Engineer: The target is the Sel1 repeat family protein from *Polychytrium aggregatum*, and the binder is a nanobody.

Target sequence: MAQFHLAECYRNGLGVDQDHAKAVELYRSLADRGIPQAQVALGRCYESGEGVEQDYNTTIEWYSKAADQGSED

Starting nanobody, the first reference: DVQLQASGGGSVQAGGSLRLSCVASQNISSLPALGWYRQVPGSQRERVALIARLPAKLAGSVEGRFTISRDNAKNSIYLQMNNLKPEDSAVYYCRAISGSSYWGQGTQVTVSS

Structure prediction before any mutation:
Amino acid sequence: MAQFHLAECYRNGLGVDQDHAKAVELYRSLADRGIPQAQVALGRCYESGEGVEQDYNTTIEWYSKAADQGSED
Amino acid sequence: DVQLQASGGGSVQAGGSLRLSCVASQNISSLPALGWYRQVPGSQRERVALIARLPAKLAGSVEGRFTISRDNAKNSIYLQMNNLKPEDSAVYYCRAISGSSYWGQGTQVTVSS
């Protein structure tokens, strides 16, 4: 969770200079480890084109992965 | 928390159509994704459709027959189900995905041959 909050800080410029590419890098590391909040955040980045080129196919893939992890709840 | 209310289920003959609706308690434009799932007794829920702000994806088994849509002004998503088959009979659930998942109550769809 600490790494996720750091990514949010870079995305919003809170306590650091805003850096969307750095935020995406941090989200991707967490998302690859299966953290649902980061998978959703990374999907949002692709949907909006923040720190990455906009890509709706990648958006829906990450949202699907986050959704699949909550299926047992 | 997001509260979801699904409706529109019912009984229909094979080849028929139904439209499911799901109304959310908050502005759905702020939600990353929403979806429809279905469950037959004794099985896990399966994803039928997922929709983000713009992109959408259907399960292969319903592609070409079902369409998911959203209406931000009504805080609603819809599942248009055409050319229904007995295999589509299930309880259908809507779900909001926001880092955590929120489920609506189910609505029964029954397709008779």

Analyst: Every structure and every binding outcome discussed here is a computational estimate based on predicted interfaces; none has been measured.

Engineer: The first variant is P32A/S101G, with one substitution in CDR1 and one in CDR3. What's its effect on binding to the target?

Analyst: Positive, and by a large predicted margin, so both substitutions carry forward. In the reference, P32 packs against the target's V40 and Y63. A32 keeps only Y63. At the other site, S101 has little more than a glancing contact with the target's G70, while G101 makes a backbone hydrogen bond to E72. The binder's Y37, in the framework, also gains side-chain hydrogen bonds to the backbone of the target's A67 and D68. These new polar contacts may outweigh the lost V40 packing, but the two substitutions can't be separated.

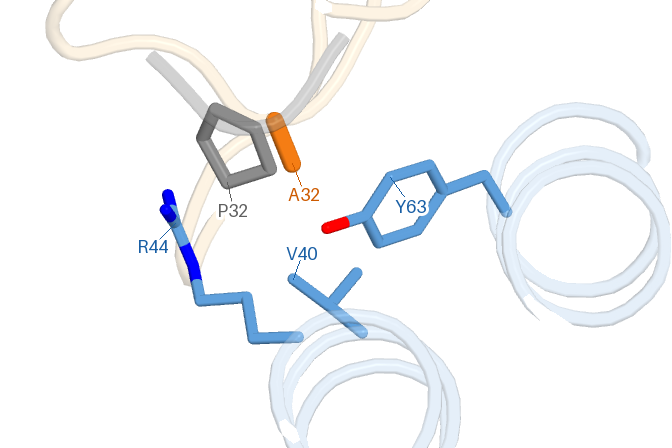
Close-up of P32A, with the old side chain in gray, the new one in orange and the target's V40, R44 and Y63 in blue. Throughout, dashed lines are the polar contacts of just the one model drawn; the text follows the consensus of the predictions, so the two can differ.

Engineer: Next is S30R/L54R, which puts an arginine in CDR1 and another in CDR2. Is it correct to say that this variant outperforms the reference in binding the target?

Analyst: Incorrect; it is predicted to underperform by a wide margin, and the reference stands. The contacts at the two sites hardly change: residue 30 keeps its backbone hydrogen bond to the target's R44, and residue 54 still packs on Y56. The losses lie elsewhere, where R95 and I97 of CDR3 give up packing on A67 and Y63. One possible factor is charge, since R30 brings a second positive group near the target's R44. The contacts alone don't explain so large a drop.

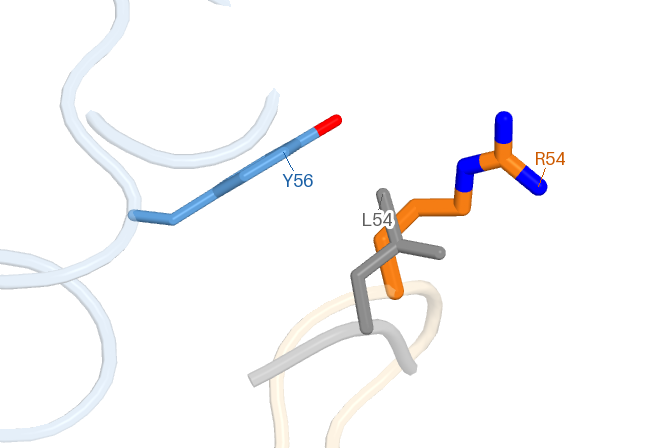
Close-up of L54R with the target's Y56.

Engineer: Now L31P/A33P/G101S/Y102F: two prolines in CDR1, and two changes in CDR3, one of which restores the original serine at 101. Does this variant lose affinity for the target?

Analyst: Yes, a large loss of affinity is predicted, and nothing carries forward. P33 still packs on the target's Y63, as A33 does, but the binder as a whole sits differently. S101 no longer has the backbone hydrogen bond to E72 that G101 makes, A32 leaves Y63, and Y37 loses its contacts with A67. Position 102 has no lasting target contact before or after. Two added prolines probably stiffen CDR1 and may alter its shape, though four changes together leave the cause open.

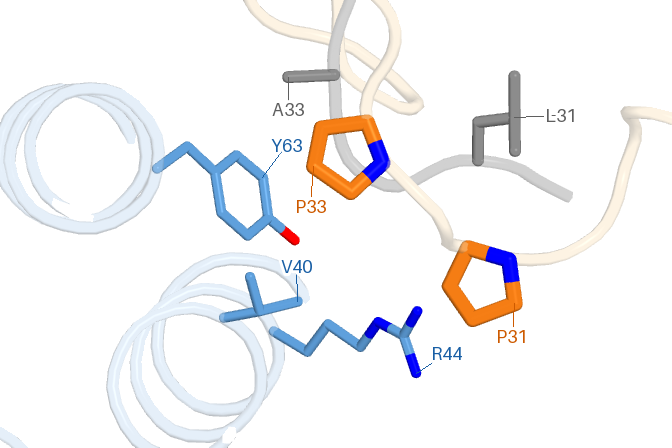
Close-up of L31P and A33P with the target's V40, R44 and Y63.

Engineer: Take A32G/L54R, in CDR1 and CDR2. Is complex formation with the target favoured or disfavoured?

Analyst: Strongly disfavoured, according to the prediction, so A32 and L54 stay. A32 packs on the target's Y63; G32, with no side chain, makes only slight contact there. R54 still packs on Y56 and adds a backbone hydrogen bond to E47. Even so, Y37 loses its hydrogen bonds to the backbone of A67 and D68. The missing methyl group at 32 may weaken the hold on Y63, but L54R is present too, so neither substitution can be blamed alone.

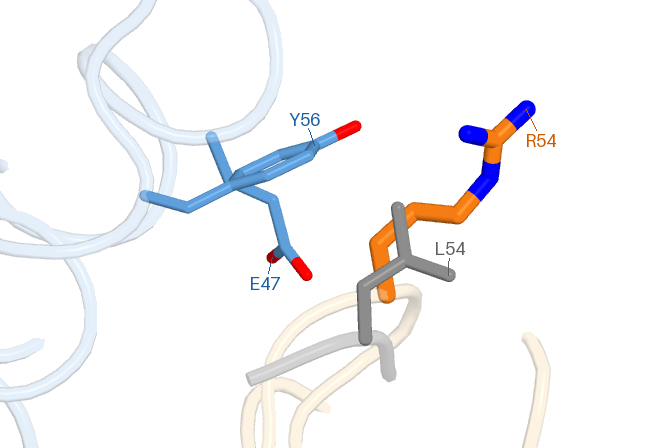
Close-up of L54R with the target's E47 and Y56.

Engineer: What's the effect of S30Q/I51F/R95G/S100P? That is one change each in CDR1 and CDR2, and two in CDR3.

Analyst: Negative, with a large predicted drop. The model finds no reliable placement for this variant, so there are no new contacts to interpret. What is at stake is clear from the reference: the R95 side chain hydrogen-bonds to the backbone of the target's A67 and Q69 and packs on A67, while S100 packs on E72. Glycine at 95 has no side chain to do any of that, which is a plausible contributor among four changes. The reference is unchanged.

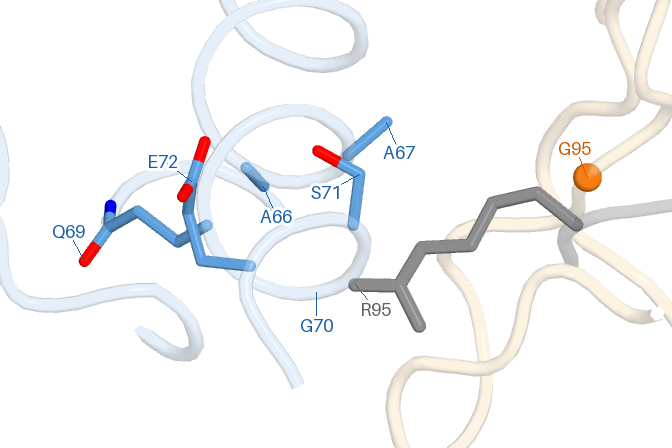
Close-up of R95G with the target's A66, A67, Q69, G70, S71 and E72.

Engineer: S29D/K57L/I97L touches all three CDRs. Is it correct to say that it outperforms the reference?

Analyst: Correct; it is predicted to outperform the reference, and all three substitutions carry forward. K57 forms a salt bridge with the target's E61. L57 gives that up and packs on I60 instead. In CDR3, I97 touches Y63 and A67, whereas L97 reaches V40, Y63, A66 and A67. Residue 29 has no lasting contact either way. The likeliest reason is greater nonpolar contact, since both leucines meet hydrophobic target residues, though the separate contributions are unknown.

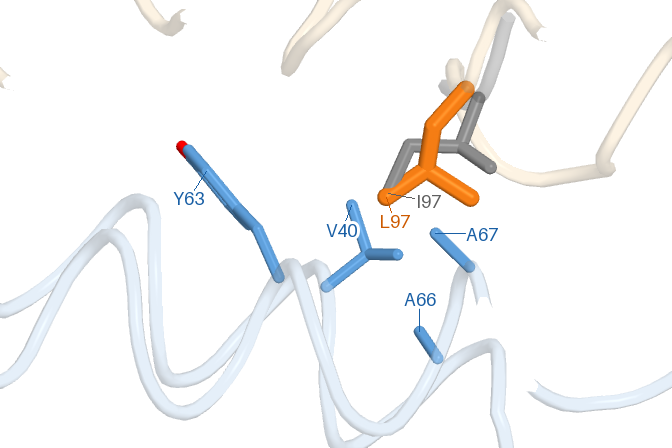
Close-up of I97L with the target's V40, Y63, A66 and A67.

Engineer: On the new reference, L31D/A32F/L50M/P55W changes two CDR1 and two CDR2 residues. Does it lose affinity for the target?

Analyst: Yes, much of it, by prediction, so none of the four is kept. The modelled complex is too uncertain to show what the new residues touch. In the reference, A32 packs on the target's Y63, L50 on Y63, S64 and A67, and P55 on Y56 and I60. Phenylalanine and tryptophan are far bulkier than the alanine and proline they replace, so crowding is a reasonable suspicion, but not one the contacts can confirm.

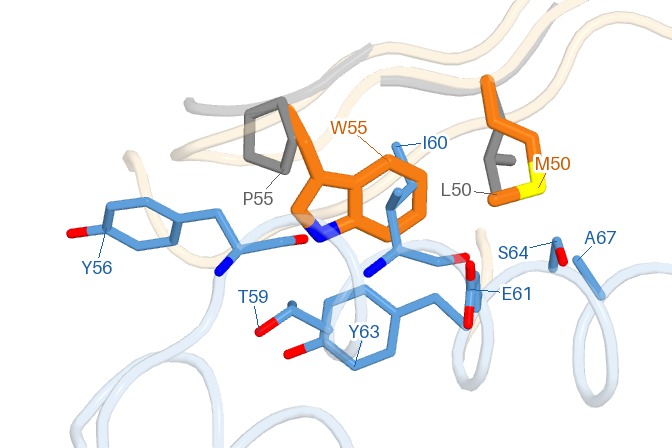
Close-up of L50M and P55W, with the variant laid onto the earlier design's pose and the target's Y56, T59, I60, E61, Y63, S64 and A67.

Engineer: Then R53K/L57P/G99L, with two changes in CDR2 and one in CDR3. Is complex formation favoured or disfavoured?

Analyst: Disfavoured, and heavily so in the prediction; the reference remains. R53 makes a salt bridge with the target's E47, despite lying near the like-charged R44. K53 is also positive, yet it only packs on E47 and Y56, without the salt bridge. P57 loses the contact L57 makes with I60, and L99 adds only light touches. Y37 also drops its contacts with D68. Weaker charge pairing and less nonpolar packing may both contribute.

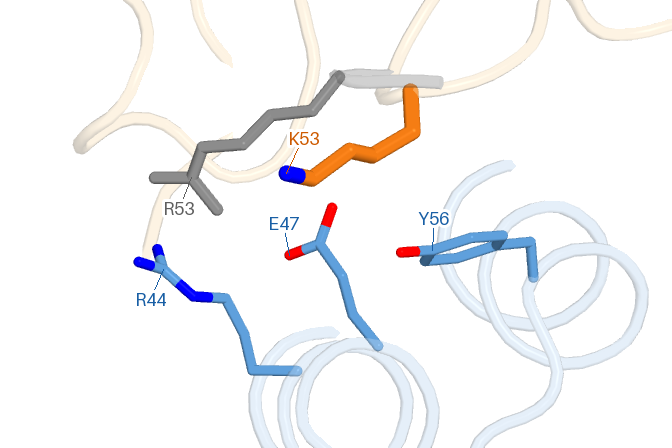
Close-up of R53K with the target's R44, E47 and Y56.

Engineer: R53Y/P55I/G99A changes the same loops, this time with a tyrosine at 53. What's the effect on binding?

Analyst: Negative, again by a large predicted margin, and nothing is carried forward. Y53 packs on the target's R44 and makes a backbone hydrogen bond to E47, but an uncharged side chain cannot replace R53's salt bridge with E47. I55 actually gains contacts, packing on Y56, T59 and Y63, though P55's contact with I60 goes. Meanwhile Y37 loses contacts with A67 and D68. Losing the positive charge beside E47 may matter more than the added packing, but the three changes come together.

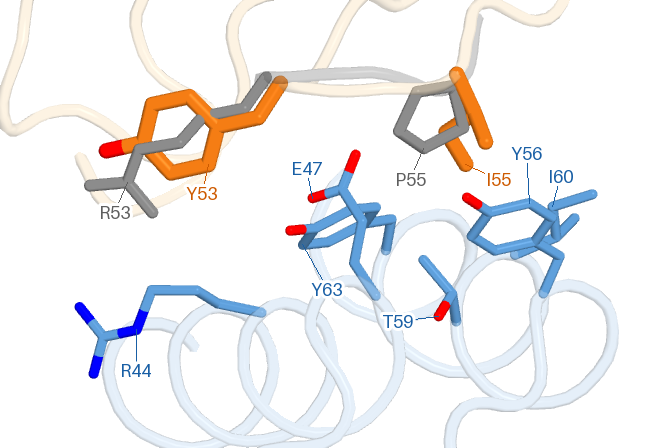
Close-up of R53Y and P55I, with the old binder laid onto the new pose and the target's R44, E47, Y56, T59, I60 and Y63.

Engineer: Is it correct to say that L31F/A32L/P55G/G99L outperforms the reference? It has two changes in CDR1, one in CDR2 and one in CDR3.

Analyst: Incorrect; it is predicted to fall far short, so the reference holds. L32 packs on the target's V40 as well as Y63, which is more than A32 manages, and L99 packs on P36. G55 keeps only a faint contact with Y56. The whole binder shifts, though: A33 leaves Y63, Y37 loses A67, and R47 pairs with E61. Larger side chains at 32 and 99 might push the binder out of its earlier position, at a cost the local gains don't cover.

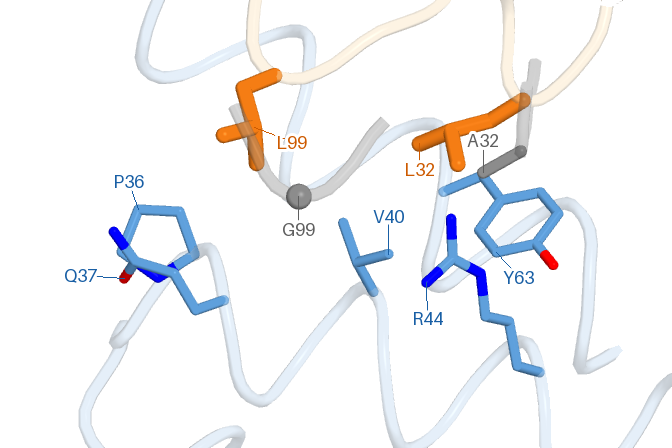
Close-up of A32L and G99L with the target's P36, Q37, V40, R44 and Y63.

Engineer: A32P/L57K puts the starting residues back at two positions, in CDR1 and CDR2. Does it lose affinity for the target?

Analyst: Yes, a large loss is predicted, and A32 and L57 stay. P32 regains packing on the target's V40 alongside Y63, but the binder moves and Y37 loses its hydrogen bonds to the backbone of A67 and D68. K57 only grazes I60 and S64, where L57 packs firmly on I60. A charged lysine is a poorer partner than leucine for a nonpolar isoleucine, which may be part of the reason.

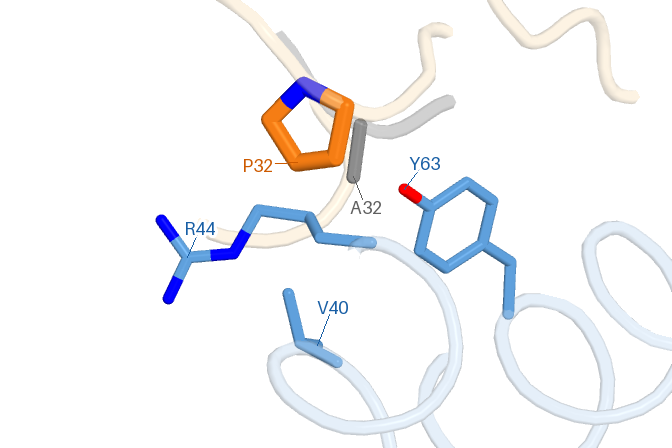
Close-up of A32P with the target's V40, R44 and Y63.

Engineer: Consider S30E/L54S/R95K/L97I, spread over all three CDRs. Is complex formation favoured or disfavoured?

Analyst: Disfavoured in the prediction, though less severely than in the other losing variants so far. The reference is kept. K95 retains the side-chain hydrogen bonds to the backbone of the target's A67 and Q69 but loses R95's packing on A67. I97 keeps A67 and loses V40, Y63 and A66. E30 makes a backbone hydrogen bond to R44, and S54 still packs on Y56. The reduced nonpolar contact at 97 is a likely contributor, not a proven one.

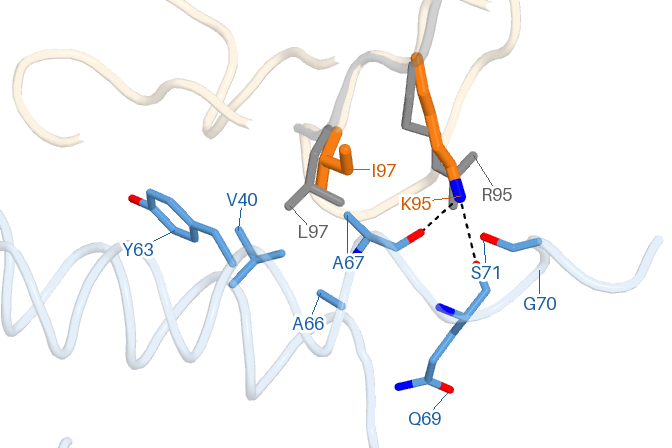
Close-up of R95K and L97I with the target's V40, Y63, A66, A67, Q69, G70 and S71.

Engineer: L34M/L54R/P55G/L58Y has one change in CDR1 and three in CDR2. What's the effect on binding?

Analyst: Positive; a clear gain is predicted, and all four substitutions carry forward. L54 packs on the target's Y56. R54 keeps that packing and adds a side-chain hydrogen bond to the same tyrosine, which may help. G55 gives up most of P55's contact with Y56 and I60, while A52 newly packs on I60. Residues 34 and 58 have no lasting target contact in either design. L54R also appears in two losing variants, so its benefit may depend on its companions here.

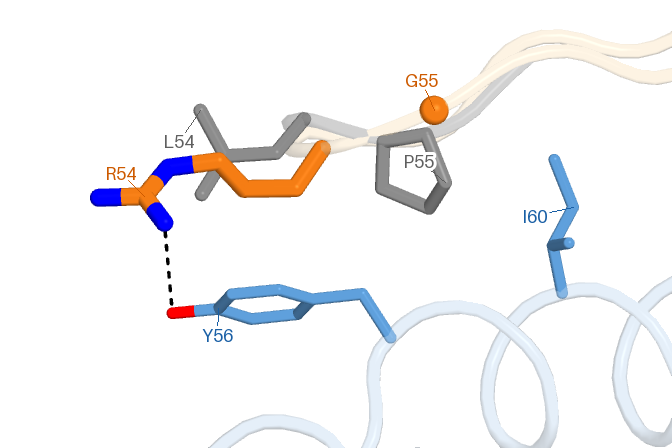
Close-up of L54R and P55G with the target's Y56 and I60.

Engineer: With that as the reference, L50R/I51R/R95K alters two CDR2 residues and one in CDR3. Is it correct to say that it outperforms the reference?

Analyst: Incorrect; it is predicted to do far worse, and the reference stands. The prediction gives no trustworthy arrangement for the complex. In the reference, L50 packs on the target's Y63 and S64, I51 lightly touches I60, and R95 holds A67 and Q69. Putting two positive charges where leucine and isoleucine sit probably suits this partly nonpolar patch poorly, though R95K may add to the loss.

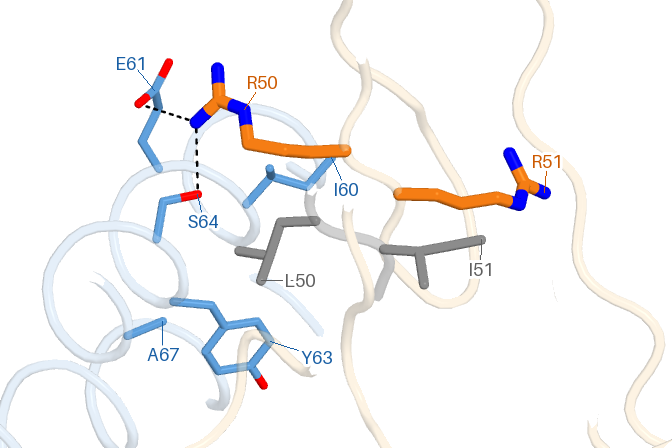
Close-up of L50R and I51R with the target's I60, E61, Y63, S64 and A67.

Engineer: R53F/R54W/L57W/G99Y brings in four aromatic residues, three in CDR2 and one in CDR3. Does it lose affinity for the target?

Analyst: Yes, a great deal of it, as modelled, so none is adopted. How the variant would sit cannot be read with any confidence. The reference has R53 in a salt bridge with the target's E47, R54 hydrogen-bonded to and packed on Y56, and L57 packed on I60. Neither phenylalanine nor tryptophan carries the positive charge needed to pair with E47, a plausible part of the problem.

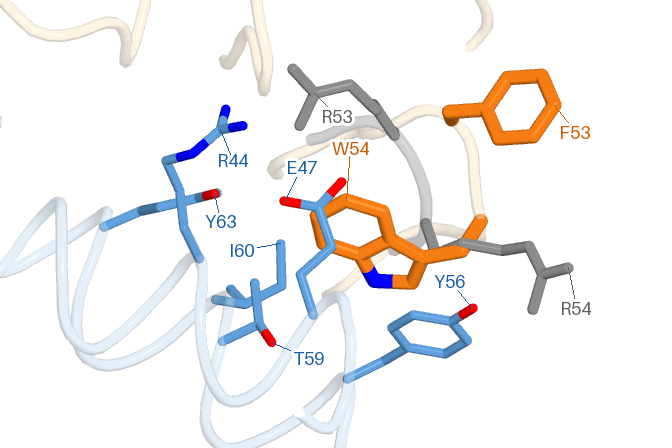
Close-up of R53F and R54W with the target's R44, E47, Y56, T59, I60 and Y63.

Engineer: S30D/A32K places two charged residues in CDR1. Is complex formation favoured or disfavoured?

Analyst: Strongly disfavoured, by prediction, and S30 and A32 remain. No dependable bound arrangement emerges. In the reference, S30 makes a backbone hydrogen bond to the target's R44, and the small A32 packs on Y63. Lysine there is longer and charged, so it may fit poorly, but the effect of S30D can't be separated from it.

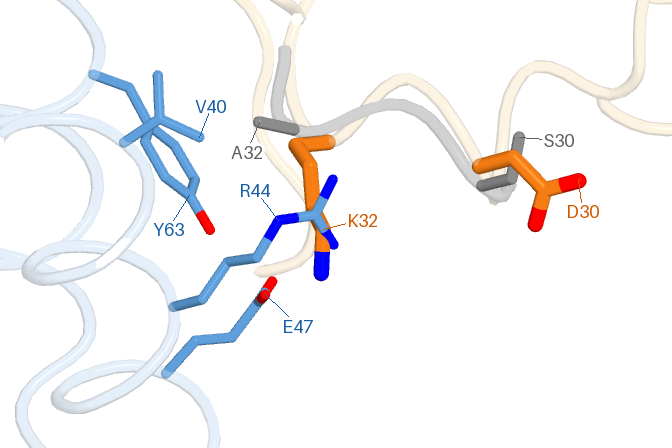
Close-up of S30D and A32K, with the variant laid onto the earlier design's pose and the target's V40, R44, E47 and Y63.

Engineer: Last, S30T/R53K/R54K/L97E, with changes in all three CDRs. What's the effect on binding?

Analyst: Negative, with a large predicted loss, so the reference is unchanged. The model again leaves the binding arrangement unresolved. The two lysines preserve the positive charge of R53 and R54, which contact the target's E47 and Y56. L97 is different: it packs on V40, Y63, A66 and A67, and a negatively charged glutamate is a poor match for those mostly nonpolar neighbours. That is a likely contributor, though not an isolated one.

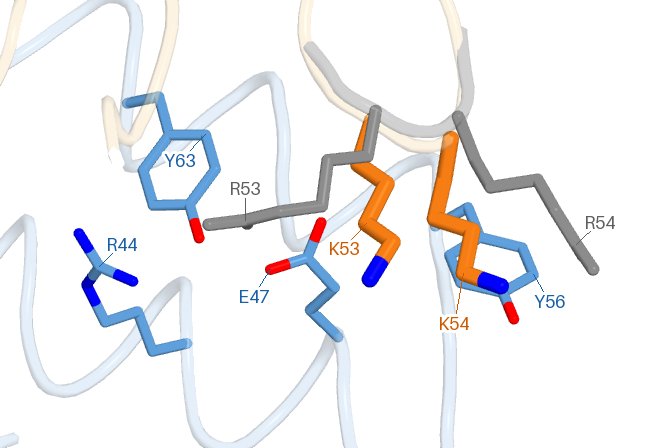
Close-up of R53K and R54K, with the variant laid onto the earlier design's pose and the target's R44, E47, Y56 and Y63.

Engineer: So which design ends up best, and what does it contain?

Analyst: The L34M/L54R/P55G/L58Y variant, which also carries P32A, S101G, S29D, K57L and I97L. It is predicted to bind far better than the starting nanobody.

Final sequence: DVQLQASGGGSVQAGGSLRLSCVASQNIDSLAAMGWYRQVPGSQRERVALIARRGALYAGSVEGRFTISRDNAKNSIYLQMNNLKPEDSAVYYCRALSGSGYWGQGTQVTVSS

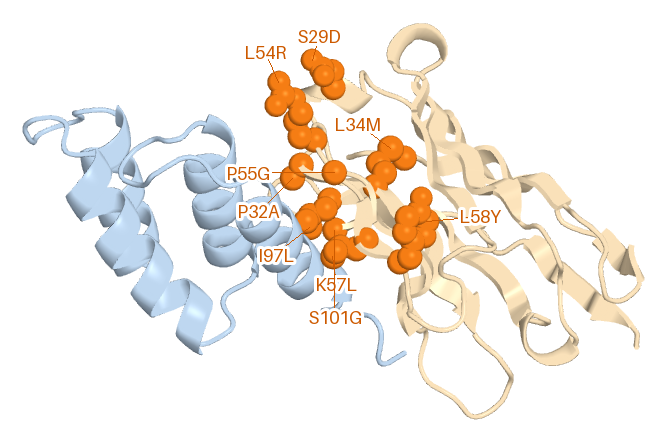
The whole final complex, with the target in pale blue, the binder in pale orange and the side chains that differ from the start as orange spheres.

Engineer: What does this target want from a binder?

Analyst: The predictions favour a nonpolar centre ringed by polar and charged contacts. At the centre, leucines at 50, 57 and 97 meet the target's I60, Y63, V40 and neighbouring alanines. Charged replacements at each of these positions appear only in losing variants. Position 32 favours a small alanine against Y63: glycine, proline, leucine, phenylalanine and lysine all occur in variants that do worse.

Around that centre, arginine is favoured at 53, facing E47, and at 95, reaching the backbone of A67 and Q69. Lysine in either place comes only with losses. Arginine at 54 can engage Y56, but its record is mixed, so it depends on context. Glycine at 55 is similar, appearing in one gain and one loss.

The framework matters too. Y37 contacts A67 and D68, and many losing variants weaken those contacts. R47 pairs with D68, and R45 with D73. None of these three is varied, so keeping them is an inference from contacts alone.

What to avoid, then, is charge in the nonpolar centre, bulk at 32, and loss of the arginines at 53 and 95. Larger residues at 99 also appear only in losing variants. Nearly all of this rests on substitutions made together, so each point is a predicted preference, not an isolated effect.